# Designing a minibinder against a Streptomyces cupin domain

A β-sheet that displays greasy side chains among polar and charged ones poses an awkward problem: a partner has to cover the hydrophobic surface without stranding the polar groups away from water. That was the site on this target, an (S)-ureidoglycine aminohydrolase cupin domain-containing protein from Streptomyces.

Target sequence, possibly one domain of the protein: MGQVHFLVQKEGGLMGGLWRTDPQIGAEIPYNVTGSDTFHVLQGEAELETPDGQKIDLIAGGIYSFPDGFSATWRTRSPFVKFFVIA

Starting binder, with 67 residues and three helices: MKVDKKILKAIYKFLKKEFGEEDAKDFADAVKEEFGLDDDFDFDEEDEDGEAEKYFAKVMKKALKKQ

A model of the two together, with the target as the first chain:
């Protein structure tokens, strides 16, 4: 799985943090979004695969945003770090 | 692995503005450990054109539109 190294939360629900993982400890995990999840990949690569087989590459430098109810399998390809915002 | 230090400074300034200096310093400590940055790395250094603020206004606009 992954680790949240830093977490902040504002009254009214805005949350941001740093999340890290790698293939040895969290290679394949479920990814289910409640509300929203927006993140900037700071290091590494991963992919999302939807239940119908669509694949989305997540690469360093990219900004990605997923809506409430989004569901996929998260597969980590390398040591991975993101800064995320949840609203 | 290389990390874009301008992005780290941008996130720091965003956190300082939105959550306060104490939370921004906690972020700075976390990324120093994560990426092996020098203890004297200056997160408050001004960028050239306010690119950091523009970047995080864009990110925040995306995140907040879902509310």

All structures and outcomes here were computed, and none was tested at the bench. Each step applied one or more swaps to the best binder so far, called the reference.

## Step 1: D23→F

Phenylalanine at position 23 made a far poorer predicted binder. The original aspartate, in helix 2, lay against target V8. A ring might seem a natural partner for valine, but the variant could not be placed reliably, leaving no contacts to explain the loss.

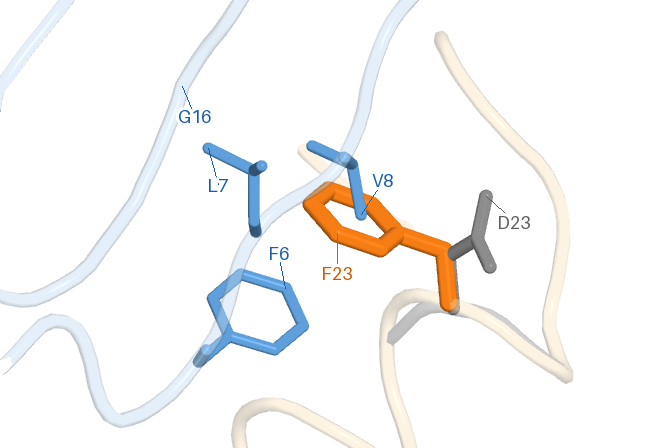
D23→F overlaid on the earlier pose near target F6, L7 and V8, with the old side chain gray, the new one orange and target residues blue. The close-ups each come from a single predicted structure, whose polar contacts are dashed; the text follows the consensus of the predictions, so the two can differ.

## Step 2: I7→S, E22→D and A63→V

Together these swaps were predicted to improve binding, and the variant became the reference. In helix 1, serine stayed against target H40 and added a hydrogen bond that isoleucine's side chain could not make. In helix 3, valine settled onto target T38, which alanine had only grazed. Position 22 made no lasting contact either way.

Elsewhere, binder V3 met target L42, and binder D4 formed a backbone hydrogen bond with that residue, while the salt bridge from binder E18 to target K10 disappeared. No single swap could be credited.

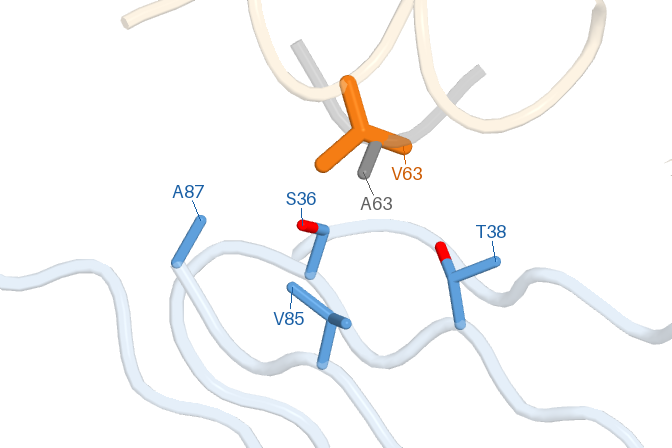
A63→V beside target S36, T38, V85 and A87.

## Step 3: K2→N, V3→W and E34→Q

By the model, this variant was much less likely to bind, and its placement was uncertain. In the reference, binder K2 hardly reached the target, V3 rested on target L42, and E34 paired with target R20. Tryptophan may have crowded the N-terminal loop, or neutral glutamine may have cost a useful salt bridge.

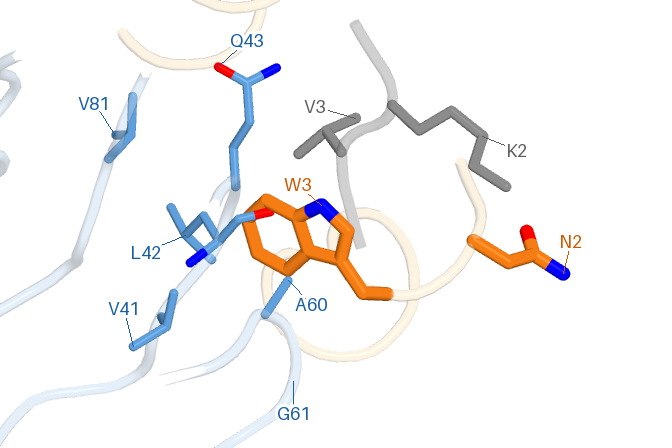
V3→W and K2→N overlaid on the earlier pose, near target L42, Q43 and G61.

## Step 4: F56→S

This swap brought a large predicted loss. From helix 3, the phenylalanine had spanned target H40, I63 and F83, whereas serine held no stable contact. Binder M60 also lost target T38 and V85, suggesting that the ring both covered the sheet and seated its helix.

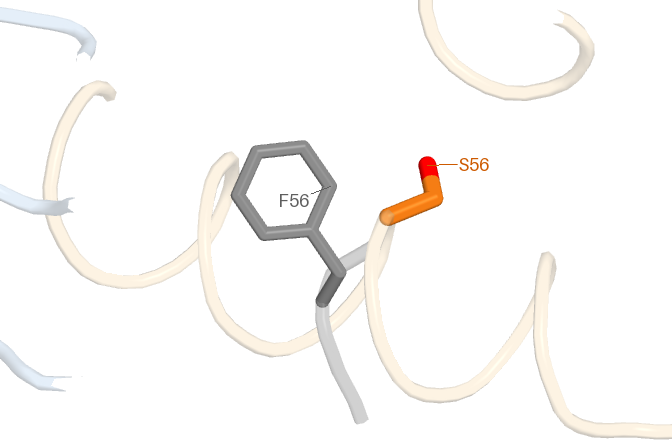
F56→S with the old binder overlaid on the new pose and no target residue near enough to draw.

## Step 5: D23→M

With methionine here, the modelled interaction got much weaker. It still touched target V8, but binder E18 and L64 both lost target K10. Since phenylalanine had also fared badly, the position plausibly suited a small acidic group near that lysine.

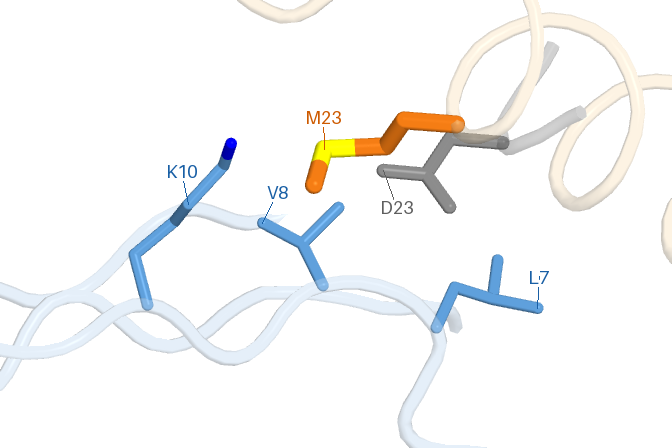
D23→M beside target L7, V8 and K10.

## Step 6: L15→F, F19→W and F35→H

The combination gave a far poorer predicted binder with no dependable pose. Binder L15 had covered target V8 and F83; binder F19, target V8, K10 and L14; and binder F35, target L42, Q43 and V81. Enlarging the first two while making the third more polar probably disturbed a close hydrophobic fit.

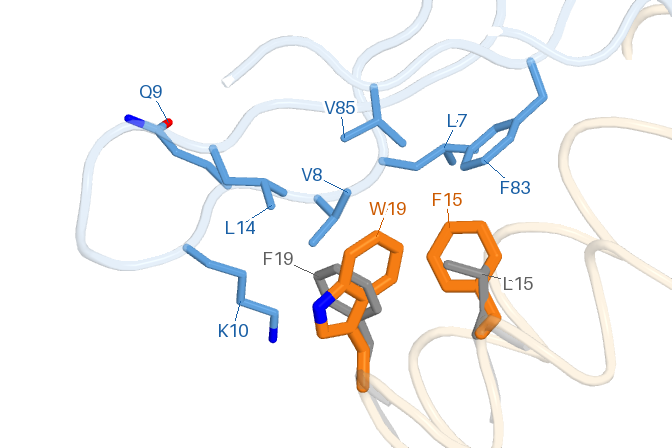
F19→W and L15→F near target V8, K10, L14 and F83.

## Step 7: E18→Q

Predicted binding stayed about level, so the reference was kept. This helix 1 position lost its backbone hydrogen bond to target K10, while binder D23 gained a salt bridge to the same lysine, perhaps compensating.

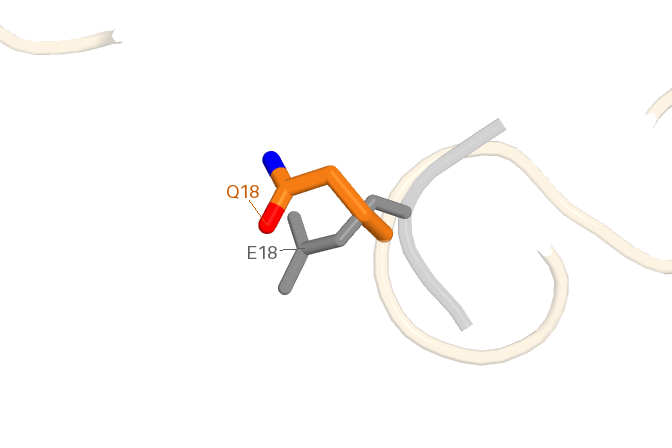
E18→Q, with no target residue close enough to show.

## Step 8: D26→E, F35→I and F56→Y

These swaps were predicted to impair binding. The longer glutamate reached target L7, and tyrosine kept the old ring's partners. Isoleucine at 35 retained target V81 but gave up L42 and Q43. That reduced coverage was a plausible cause, though burying the tyrosine hydroxyl could also have been costly.

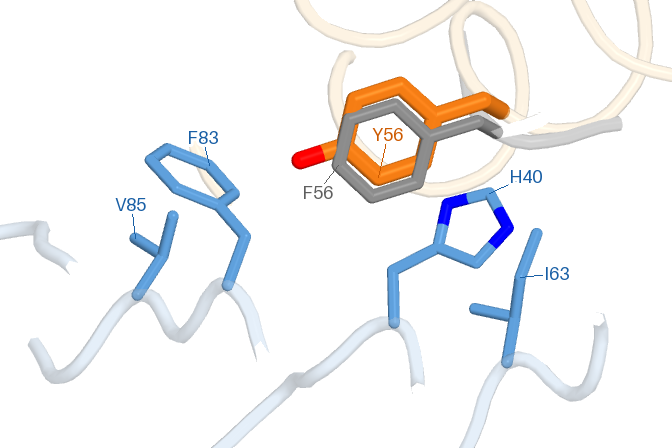
F56→Y among target H40, I63, F83 and V85.

## Step 9: Y55→A

Alanine gave a predicted gain and was carried forward. The tyrosine in helix 3 had leaned on target I63, which alanine scarcely reached, so the contacts did not explain the improvement. Unlike its neighbour F56, this binder ring was dispensable.

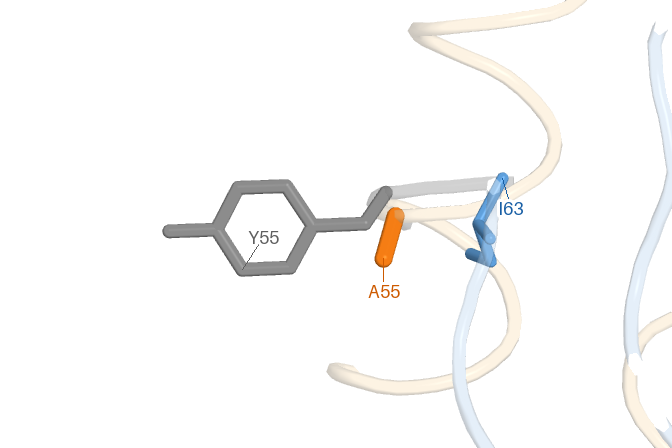
Y55→A beside target I63.

## Step 10: M1→E, D23→F and V31→A

The modelled interaction weakened. Glutamate kept the backbone hydrogen bond to target Q43 but lost methionine's packing against target Q43 and S78. Alanine largely withdrew from target L18, possibly leaving a gap under helix 2. Phenylalanine at 23 touched target V8 this time, though its showing in step 1 made it another suspect.

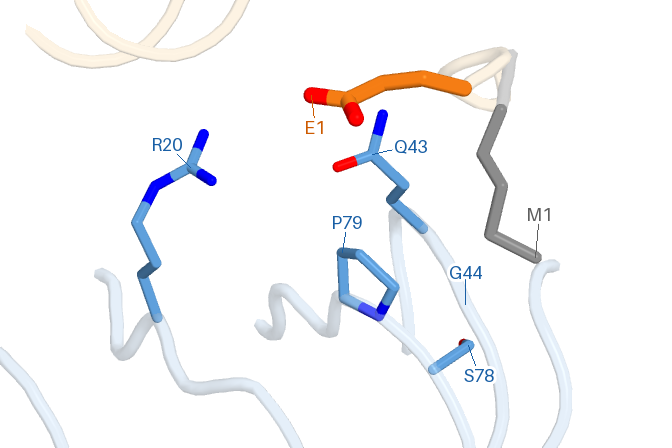
M1→E near target Q43, G44, S78 and P79.

## Step 11: L15→F

On its own, this swap was predicted to impair binding severely. The ring kept leucine's contact with target F83 and added V8, but binder D23 lost target V8, binder I11 lost target L42, and binder E18 lost target K10. The extra bulk seemed to push neighbours out of position.

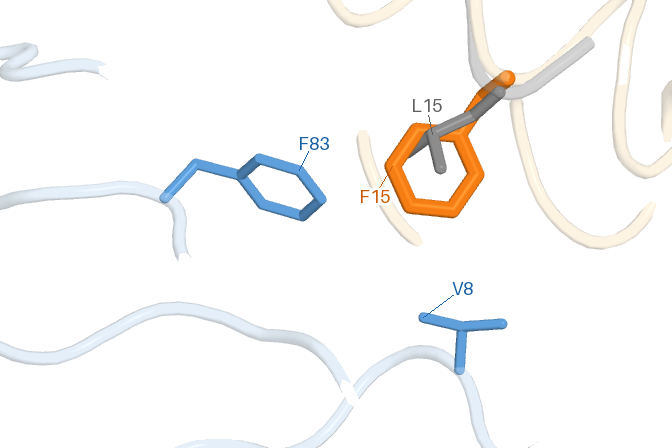
L15→F beside target V8 and F83.

## Step 12: D4→T, F35→Y and A55→M

A large predicted loss followed. Threonine preserved the backbone pairing with target L42, and methionine restored contact with target I63. Tyrosine, like isoleucine before it, held target V81 but lost L42 and Q43, and binder M1 and V3 also lost contacts there. This hinted that the patch preferred phenylalanine, although position 35 was never changed alone.

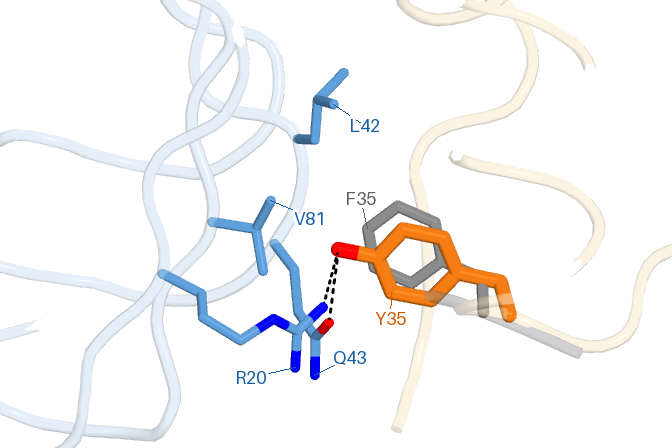
F35→Y among target R20, L42, Q43 and V81.

## Step 13: F19→A, F27→I and E34→M

The model made this variant far less likely to bind. Alanine stayed by target K10 but no longer covered V8 or L14, while isoleucine kept target L7 and F83. Methionine added contact with target L18 at the expense of the salt bridge to R20. Either the missing ring at 19 or the missing charge could have outweighed the new packing.

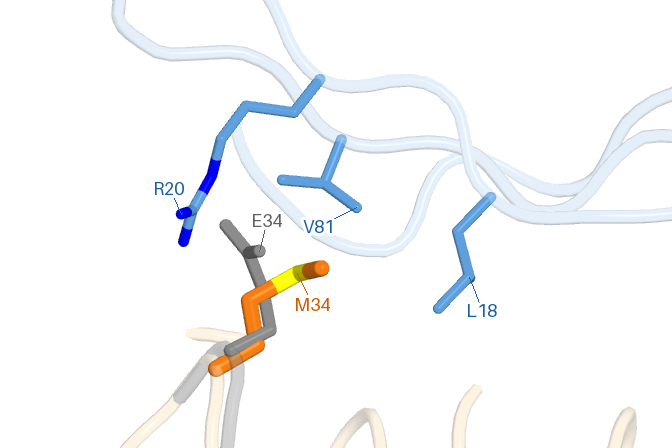
E34→M beside target L18, R20 and V81.

## Step 14: D4→E

Lengthening this loop residue left predicted binding essentially unchanged, and the reference stood. Glutamate added packing against target L42 and A60. The hydrogen bond to L42 persisted, as suited an interaction between backbones.

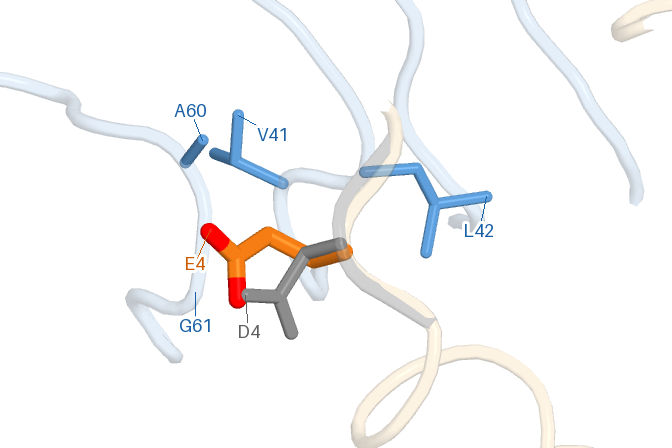
D4→E near target V41, L42, A60 and G61.

## Step 15: F19→L

Leucine made a poorer predicted binder. It retained target V8 and K10 but fell short of L14, and binder E18 and L64 lost their hold on target K10. Hydrophobicity alone was apparently insufficient at this end of helix 1 without the ring's reach.

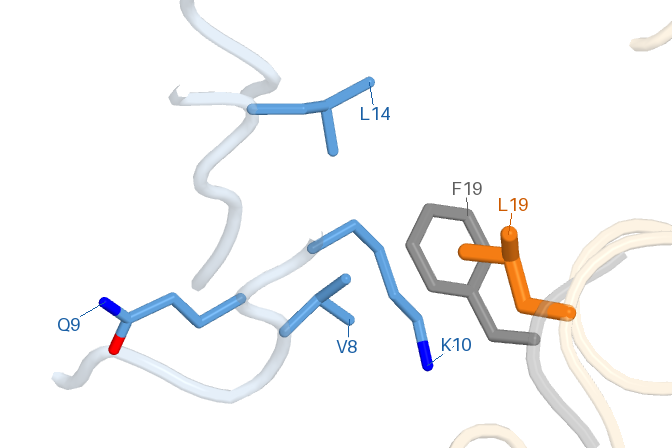
F19→L near target V8, K10 and L14.

## Step 16: M1→S

The modelled interaction grew stronger, and this variant became the reference. Serine kept the backbone hydrogen bond to target Q43 while shedding methionine's packing against target Q43 and S78. A small polar residue may have suited the chain end, but the contacts offered no clear reason.

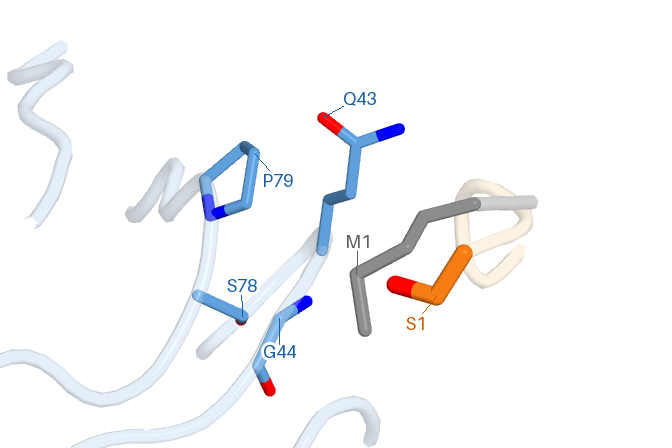
M1→S near target Q43, G44, S78 and P79.

## Step 17: I11→V

There was no clear predicted gain or loss, and isoleucine stayed. The shorter valine in helix 1 held target H40 and F83 but lost L42. Binder F27 picked up target L18 and L42, which may have offset the missing carbon.

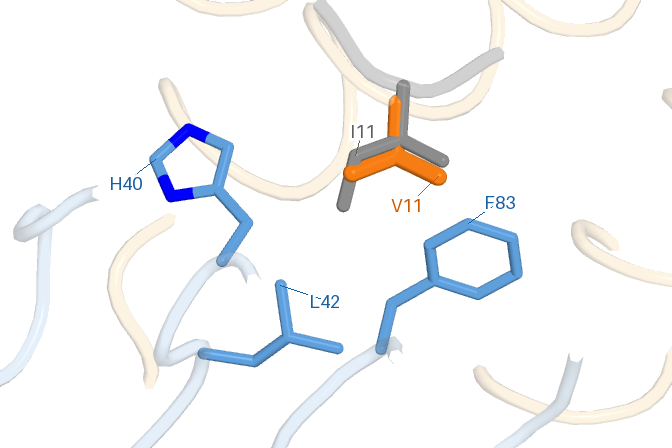
I11→V beside target H40, L42 and F83.

## Step 18: D4→S, I11→V and D26→N

This variant was about as likely to bind as the reference, by the model, and was not adopted. Serine maintained the backbone bond to target L42, valine again lost its L42 contact, and asparagine, like aspartate, only brushed target L7. The binder's first two residues found new hydrogen bonds around target Q43, G44 and P79 without net benefit.

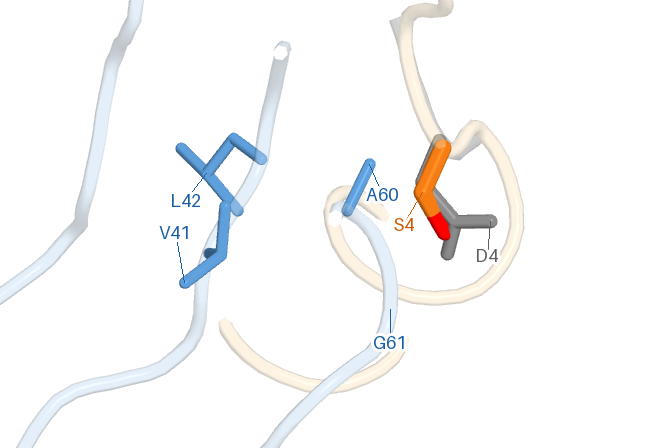
D4→S in the combined variant, near target L42, A60 and G61.

## Step 19: D4→S

Serine alone also made little difference to predicted binding, so aspartate remained. Contact with target G61 went, but the backbone bond to target L42 survived, again suggesting that the main chain mattered most here.

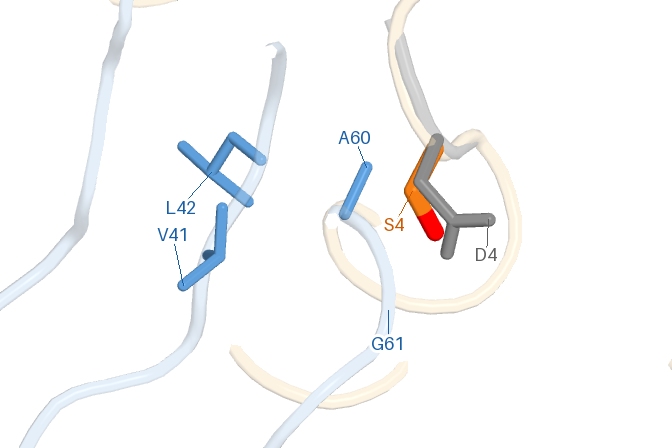
D4→S alone, near target V41, L42, A60 and G61.

## The final design and what the target wants

The best design came from step 16 and carried M1→S, I7→S, E22→D, Y55→A and A63→V. It was a far better predicted binder than the start, with a confidently modelled interface.

Final sequence: SKVDKKSLKAIYKFLKKEFGEDDAKDFADAVKEEFGLDDDFDFDEEDEDGEAEKAFAKVMKKVLKKQ

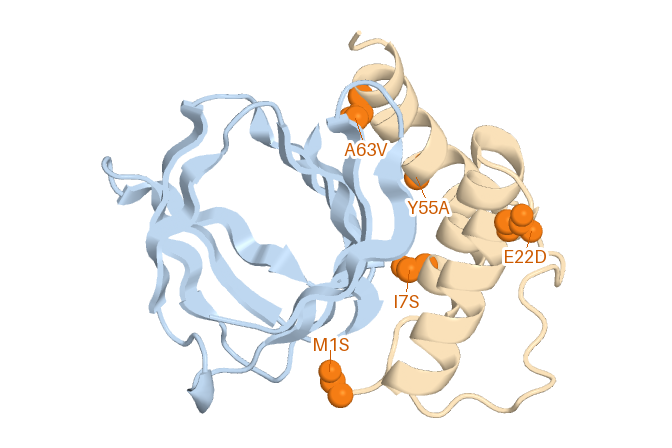
The final complex, with the target pale blue, the binder pale orange and side chains that differ from the start as orange spheres.

The predictions favored a closely fitted hydrophobic face. Single swaps supported binder F56 over target H40, I63 and F83, binder F19 by target V8 and K10, and leucine over phenylalanine at 15. Binder F35, over target L42, Q43 and V81, also looked valuable, though only from combined swaps. Position 11 accepted isoleucine or valine.

Around that face, they favored binder D23 near target K10 and, less certainly, binder E34 against target R20. Binder S7 and V63 arrived in one favorable combination, meeting target H40 and T38 respectively. Small residues suited positions 1 and 55, while position 4 tolerated aspartate, glutamate or serine with its backbone paired to target L42. The changes to avoid, by the model, were hydrophobic residues at 23, extra bulk at 15, and removal of the rings at 19 or 56.